Minibinder variants against an archaeal 2Fe-2S domain protein

The target is a 2Fe-2S iron-sulfur cluster binding domain-containing protein from Archaea.

Target sequence: MAKDMALLRFFRNGVILGSAEIEEDVPILEIADQAGIEIPRGCTSGNCGTCLVKLIQGEVPIPDPPPPGLDDYLIEDGYILACICVADAACDIETNPPL

Starting binder sequence: SRRRVHMVFIKKNGPEEEYFVTAERDKDDPDTIHFTLRDKDGNVIAEATLPKDEAKDKAVEVFLEWAKKVDADPSAGIEEQAKSFAKAVAKLAQ

Backbone model:
């Protein structure tokens, strides 16, 4: 077990729900689904913003150009779209962010 | 493909230690699921192998028993993690 294993940790209102290993080219939403963690979703294409989650710690690459469901001010506040964003390093994610 | 479910425990009022609970399909028998509890260094603390239908039915029990085994803080999301784990096992068992 290497101590540099990259994990996604999922929280709801600050309470940990679970974690899972990051997978290359696999969206965060799919990783959460496999770990039994429910994140609200709608279109899954990044257009509706229903899969919006907030980074508590760490960084996740944002597609360029940003998807329609992810406004610039949301990006500045640490929000990402779980349905299309792919993590490449360990991070902590709030699944029920205040909106 | 094979997926593992991970869990982090936070102990109250002591050195915080991370423990990981995983469930995987058995490589040689796809109708069985192997549960493993590991510490932060990867050492196996406990394990169980169950038929996939039984694994689905007992996932919460296994998780809660192992959370108790490592003296997990009962207020640190253990019930929520048990629910997530059970859903992950059900998906794995399909």
């Amino acid at each position: 077990m290497a101590k540099d294993m990259a994990l996604l940790r999922f929280f709801r209102n600050g309470v940990i729900l679970g974690s899972a290993e990051i997978e290359e080219d696999v969206p965060i939403l799919e990783i959460a689904d496999q770990a039994g963690i429910e994140i609200p979703r709608g279109c899954t294409s990044g257009n509706c913003g229903t899969c919006l989650v907030k980074l508590i710690q760490g960084e996740v690459p944002i597609p360029d150009p940003p998807p329609p469901g992810l406004d610039d001010y949301l990006i500045e506040d640490g929000y990402i779209l779980a349905c299309i964003c792919v993590a490449d390093a360990a991070c902590d994610i709030e699944t029920n962010p205040p909106l | 493909s094979r997926r593992r479910v991970h869990m982090v425990f936070i102990k109250k009022n002591g050195p915080e230690e991370e423990y990981f609970v995983t469930a995987e399909r058995d490589k040689d028998d796809p109708d069985t699921i192997h549960f493993t509890l590991r510490d932060k260094d990867g050492n196996v603390i406990a394990e169980a192998t169950l038929p996939k239908d039984e694994a689905k039915d007992k996932a919460v029990e296994v998780f809660l028993e192992w959370a108790k085994k490592v003296d997990a803080d009962p207020s640190a999301g253990i019930e929520e993690q048990a629910k997530s784990f059970a859903k992950a096992v059900a998906k794995l068992a399909q």

Every structure and binding outcome described here comes from computational prediction, not measurement.

The first variant had proline in place of Arg2, tyrosine in place of Met7 and asparagine in place of Ser84. It was predicted to bind far more weakly than the starting design. Binder position 2 made no lasting contact either way. On the first strand, Met7 had only grazed target Ser19, whereas tyrosine lay against Gly18 and hydrogen-bonded to the Ala35 backbone. On the second helix, Asn84 kept serine's hydrogen bond to the target's Leu17 backbone and also reached Gly36 and Ile37. Despite these gains, binder Lys87 lost its salt bridge to target Glu38, and no single change could be blamed.

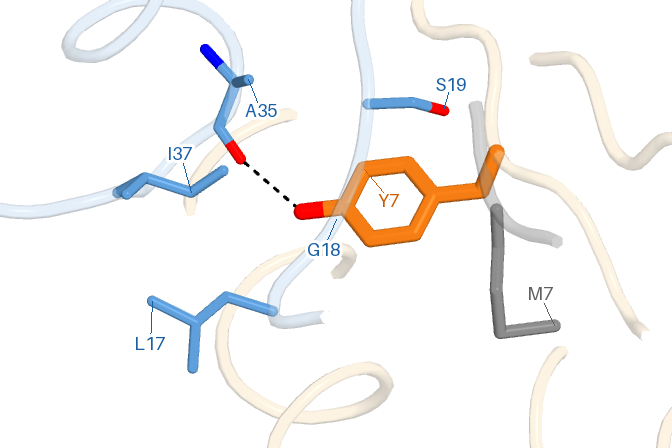
Tyrosine (orange) in place of Met7 (gray), with target Leu17, Gly18, Ser19, Ala35 and Ile37 in blue. Each close-up shows one of several predicted models, with close polar atoms joined by dashes; the text counts only contacts that most of the models share.

With methionine in place of Val8, tyrosine in place of Lys87 and asparagine in place of Lys91, predicted binding was greatly reduced. Val8 had brushed target Ser19, Lys87 had rested on Gly36 and paired with Glu38, and Lys91 had lain against Asp33. The variant could not be placed reliably on the target. Removing positive charge beside acidic residues may have contributed.

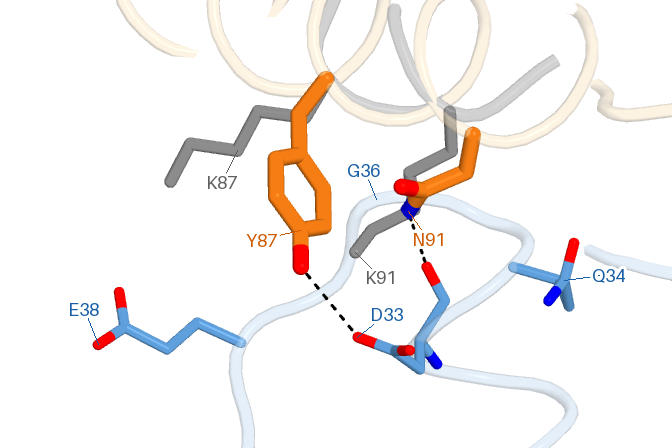
Tyrosine in place of Lys87 and asparagine in place of Lys91, with target Asp33, Gln34, Gly36 and Glu38.

Glutamate in place of Arg4, leucine in place of Phe20 and leucine in place of Ser84 were together strongly unfavorable in the prediction. No dependable complex emerged. Arg4's salt bridge partner, target Glu21, would be expected to repel glutamate. Leucine also offered less surface than Phe20 had presented to target Leu7, and lacked Ser84's ability to hydrogen-bond through its side chain. Any of these could have mattered.

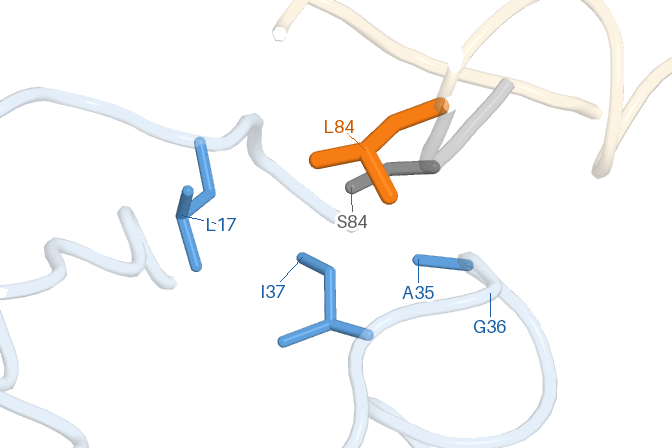
Leucine in place of Ser84, with target Leu17, Ala35, Gly36 and Ile37.

Tyrosine in place of Met7 was examined alone, and modelled binding was sharply diminished. Methionine's light touch on target Ser19 gave way to an uncertain binding position. The starting design evidently accommodated the larger, stiffer side chain poorly, which may also have hurt the first variant.

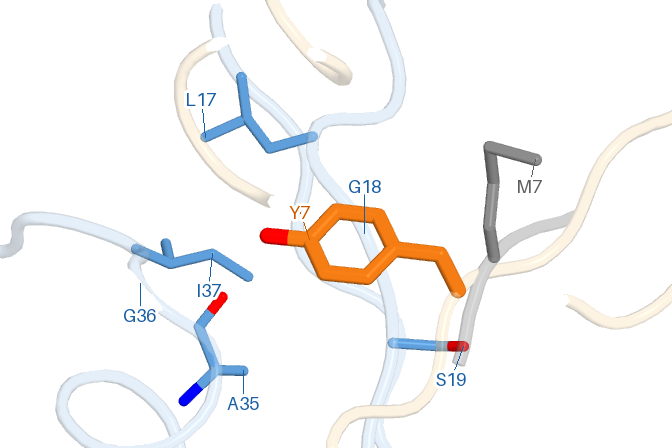
Tyrosine in place of Met7, overlaid on the earlier design's pose, with target Leu17, Gly18, Ser19 and Ala35.

With alanine in place of Val8, computed binding moved downward relative to the current lead, still the starting design. Valine had scarcely met target Ser19, while alanine made a backbone hydrogen bond with it, so the contacts did not explain the decline.

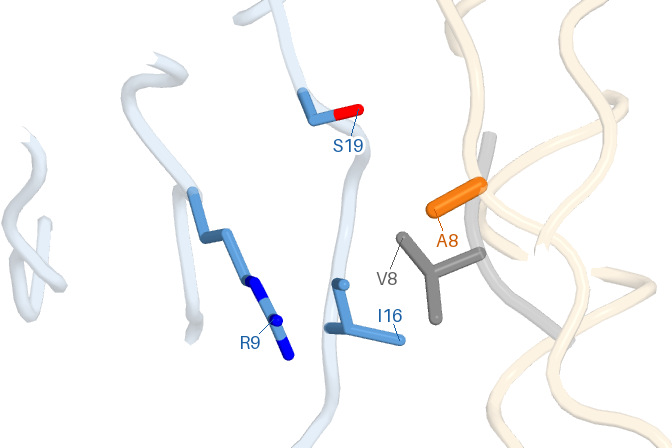
Alanine in place of Val8, with target Arg9, Ile16 and Ser19.

A variant with only tyrosine in place of Lys87 was predicted to bind much more weakly than the current lead. Lysine had lain across target Gly36 and formed a salt bridge with Glu38, and with tyrosine no convincing arrangement was found. Lost charge or added bulk could have been responsible. This change was therefore damaging even without its companions from the second variant.

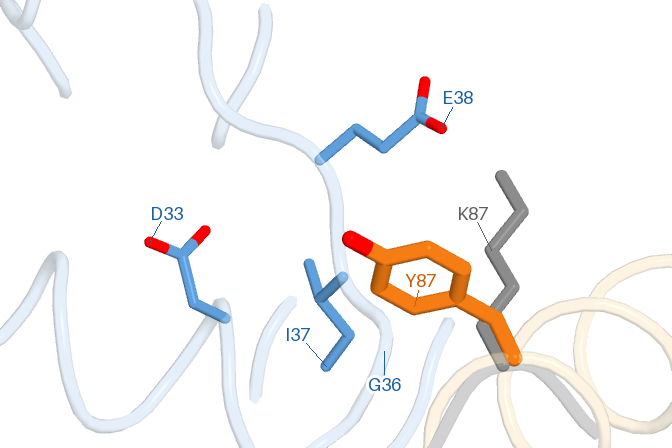
Tyrosine in place of Lys87, overlaid on the earlier design's pose, with target Asp33, Gly36, Ile37 and Glu38.

With proline in place of Arg2, lysine in place of Pro74 and asparagine in place of Ser84, predicted binding was enhanced, and this variant became the current lead. Binder loop positions 2 and 74 had no persistent target contact before or after. Asn84 preserved the hydrogen bond to the target's Leu17 backbone and added packing against Gly36 and Ile37. A slightly longer polar side chain plausibly filled this spot better, although the gain belonged to the three changes as a set.

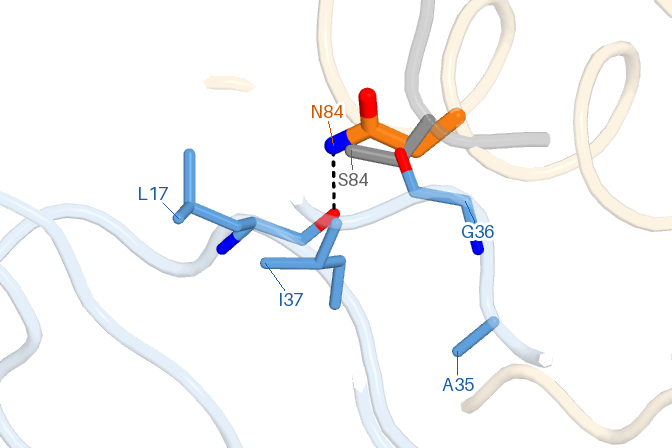
Asparagine in place of Ser84, with target Leu17, Ala35, Gly36 and Ile37.

Asparagine in place of Pro2, asparagine in place of Arg4 and tryptophan in place of Asn84 were modelled as highly unfavorable. The binder's placement became unreliable. Pro2 had made no stable contact, but a neutral residue at position 4 could not form the salt bridge to target Glu21. Tryptophan may also have been too large for the space Asn84 occupied among target Leu17, Gly36 and Ile37.

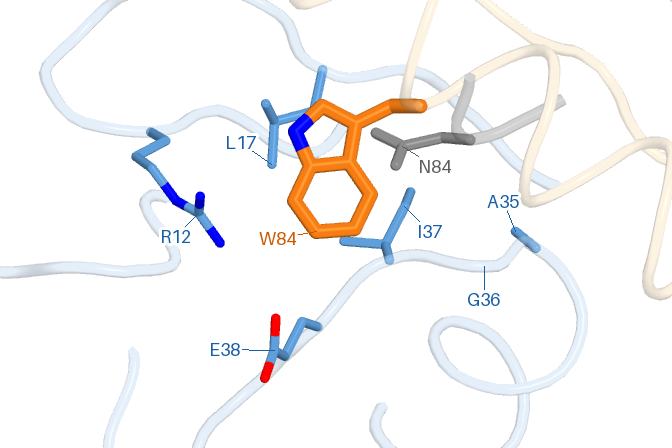
Tryptophan in place of Asn84, with target Leu17, Ala35, Gly36 and Ile37.

Alanine in place of Val8 was examined on the current lead, and predicted binding was essentially unaffected. Here Val8 already made the backbone hydrogen bond to target Ser19, and alanine retained it, as a main-chain interaction would allow. Having improved neither design, the change was not kept.

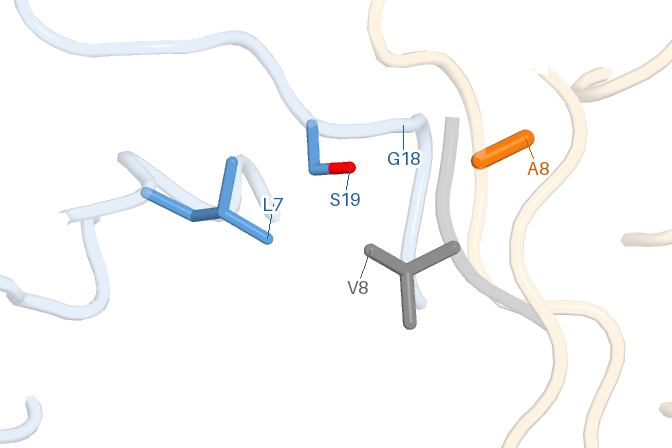
Alanine in place of Val8, with target Leu7, Gly18 and Ser19.

With asparagine in place of Asp41, computed binding moved neither clearly up nor down. This binder loop position went from no regular contact to a glancing one with target Ala2. Its charge appeared to matter little, and Asp41 stayed.

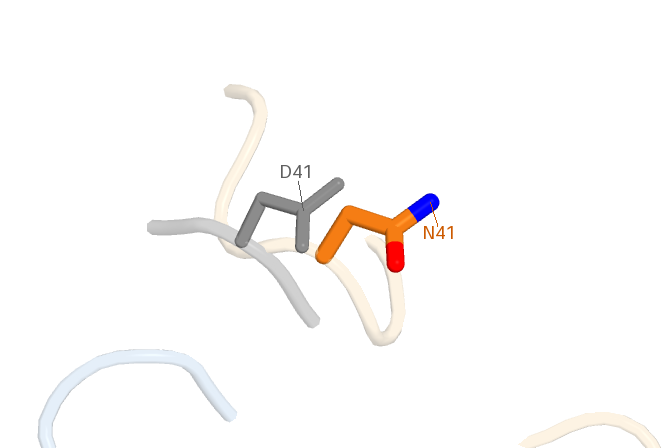
Asparagine in place of Asp41, with no target residue near enough to draw.

The variant with glutamine in place of Arg4, alanine in place of Glu80 and glutamate in place of Gln81 was predicted to bind far more weakly than the current lead. It had no trustworthy position on the target. The changes removed the charges behind Arg4's salt bridge to target Glu21 and Glu80's to target Arg12, and shortened a side chain that had rested on target Leu17. They also put a charge where Gln81 had met the target's hydrophobic Ile16 and Leu17. Their separate costs could not be told apart.

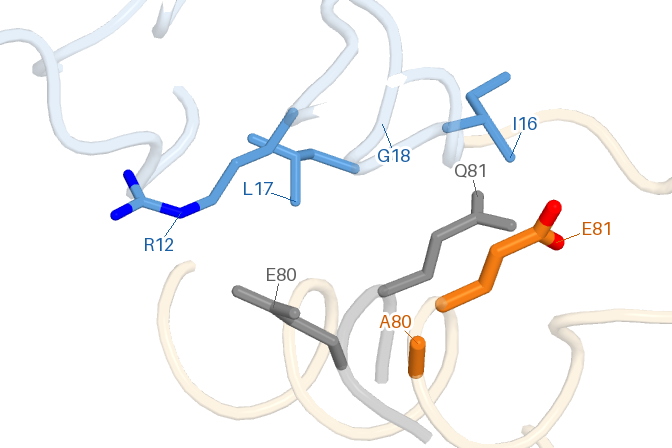
Glutamate in place of Gln81 and alanine in place of Glu80, with target Arg12, Ile16, Leu17 and Gly18.

With leucine in place of Phe9, modelled binding was enhanced, and the variant became the current lead. Neither side chain made sustained contact with the target, so the interface offered no direct explanation. Position 9 lay on the binder's first strand, and a smaller hydrophobic residue may have let that strand settle differently.

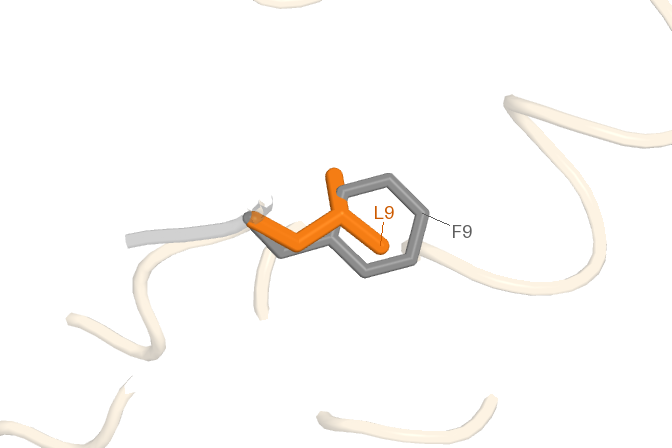
Leucine in place of Phe9, with no target residue near enough to draw.

Lysine in place of Arg4 was strongly unfavorable in the prediction. Arginine's salt bridge with target Glu21 dwindled to a faint touch. Binder Val8 lost its backbone hydrogen bond to target Ser19, binder Gln81 shifted from target Gly18 to Ile16, and binder Lys91 gained a hydrogen bond to the target's Asp33 backbone. Positive charge alone was apparently insufficient, and arginine's longer reach and broad guanidinium group probably mattered. Consistent with this, every variant that replaced Arg4 had been predicted to bind much more weakly.

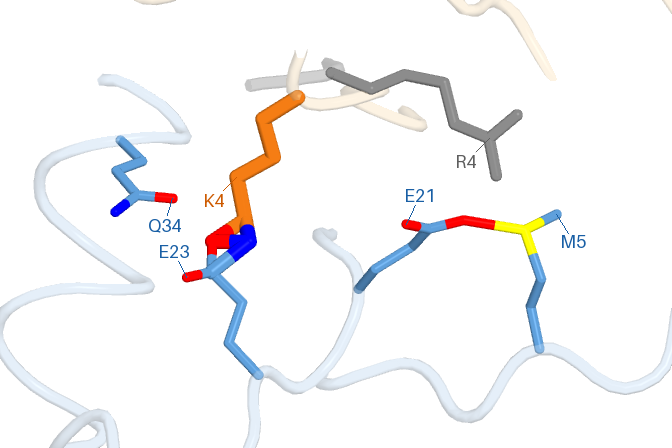
Lysine in place of Arg4, with target Met5, Glu21, Glu23 and Gln34.

Glutamine in place of Glu80 was examined, and computed binding was diminished. Glutamate had formed a salt bridge with target Arg12 and leaned on Leu17, while glutamine only skimmed Leu17. Because the two side chains are nearly the same size, the result pointed to the value of the negative charge.

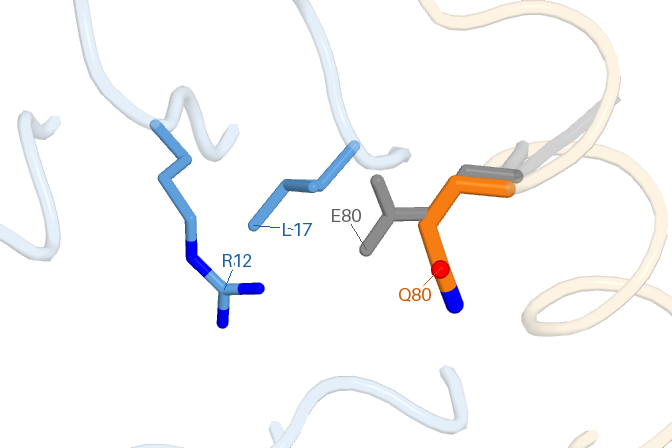
Glutamine in place of Glu80, with target Arg12 and Leu17.

With leucine in place of His6, predicted binding moved downward. Leucine kept histidine's packing against target Met5, Leu7 and Glu21, but lost the hydrogen bond to Glu21 and the backbone hydrogen bond to Ser19. Binder Phe20 also left target Leu7, binder Ala76 left target Val15, and binder Gln81 moved from target Gly18 to Ile16. This spread of effects suggested that the binder sat differently on the target.

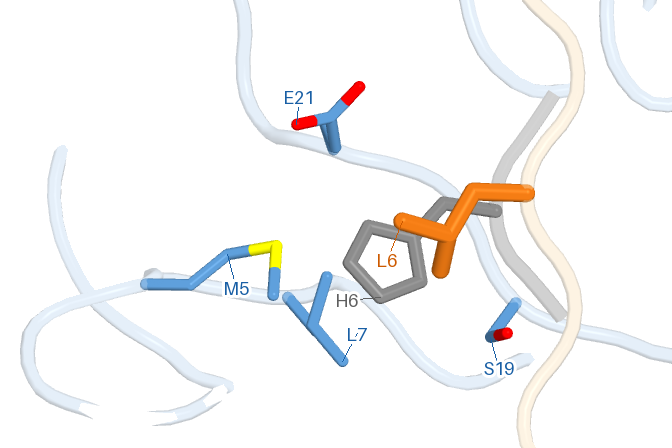
Leucine in place of His6, with target Met5, Leu7, Ser19 and Glu21.

A variant of the current lead with tyrosine in place of Met7 was predicted to bind more strongly, and it took over as the lead. Methionine had by now been lying against target Gly18, Ser19 and Ala35. Tyrosine kept the Gly18 contact and hydrogen-bonded to the Ala35 backbone. Binder Gln81 exchanged target Gly18 for Ile16, while binder Ala76 and Asn84 lost contact with target Val15 and Ile37, respectively.

Glycine leaves room for a ring, but tyrosine had made the same contacts in the unfavorable first variant. That variant differed from this one only in having Phe9 and Pro74, so Leu9, Lys74 or both presumably allowed the binder to benefit from the tyrosine.

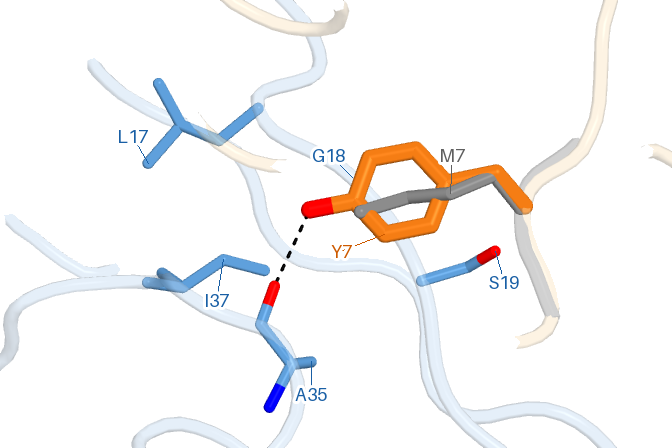
Tyrosine in place of Met7, with target Leu17, Gly18, Ser19, Ala35 and Ile37.

With isoleucine in place of His6, modelled binding was about unaltered, and histidine stayed. Isoleucine lost the hydrogen bond to target Glu21 and the Leu7 contact, but lay against Met5, Ala20 and Glu21 and kept the backbone hydrogen bond to Ser19. The Glu21 hydrogen bond thus appeared dispensable. Isoleucine's preference for strands may have preserved the backbone bond that leucine lost, although the two were tested on different leads.

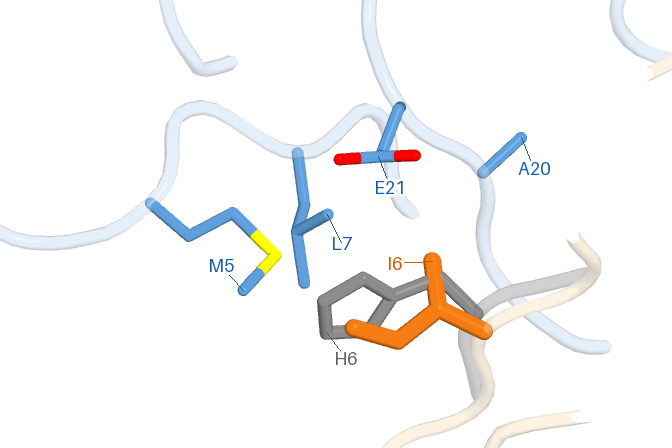
Isoleucine in place of His6, with target Met5, Leu7, Ala20 and Glu21.

The best design overall carried proline in place of Arg2, tyrosine in place of Met7, leucine in place of Phe9, lysine in place of Pro74 and asparagine in place of Ser84. It was predicted to bind far better than the starting design, with a confidently modelled interface.

Final binder sequence: SPRRVHYVLIKKNGPEEEYFVTAERDKDDPDTIHFTLRDKDGNVIAEATLPKDEAKDKAVEVFLEWAKKVDADKSAGIEEQAKNFAKAVAKLAQ

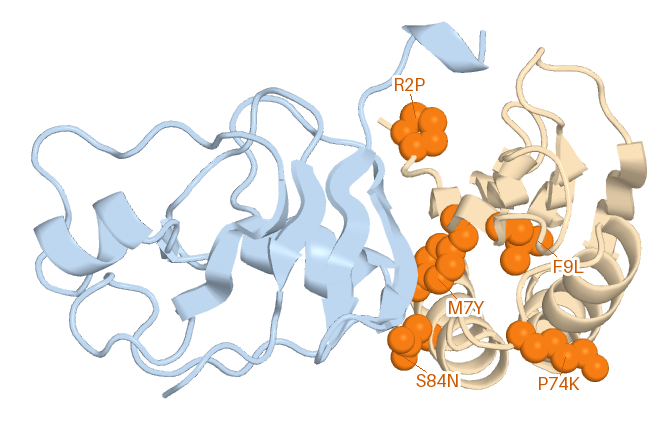
The final complex, with the target in pale blue, the binder in pale orange and side chains that differ from the start as orange spheres.

The predictions favored a binder that laid its first strand along target Gly18 to Glu21, with arginine at binder position 4 to pair with Glu21. Position 6 did best with histidine or isoleucine, both of which kept the backbone bond to target Ser19. Tyrosine at position 7 could cover target Gly18 and reach the Ala35 backbone, but helped only in the design that also had Leu9 and Lys74, residues without steady target contacts of their own.

On the binder's second helix, the predictions favored glutamate at position 80 for target Arg12, and a small polar residue at 84, asparagine in the best design, for the target's Leu17 backbone. Further packing came from binder Arg3 on target Gln34, Phe20 on Leu7, Gln81 on Ile16 and Leu17, Ala88 on Ala35, and Lys91 on Asp33 and Gln34, though none was tested alone.

The predictions argued against replacing binder Arg4, even with lysine, against neutralizing Glu80, and against leucine at position 6. Tyrosine at 87 was unfavorable in the starting design, although Lys87's salt bridge was not a feature of the final interface. Bulky hydrophobic residues at 84 also looked risky, with the caution that they were tried only alongside a replacement of Arg4.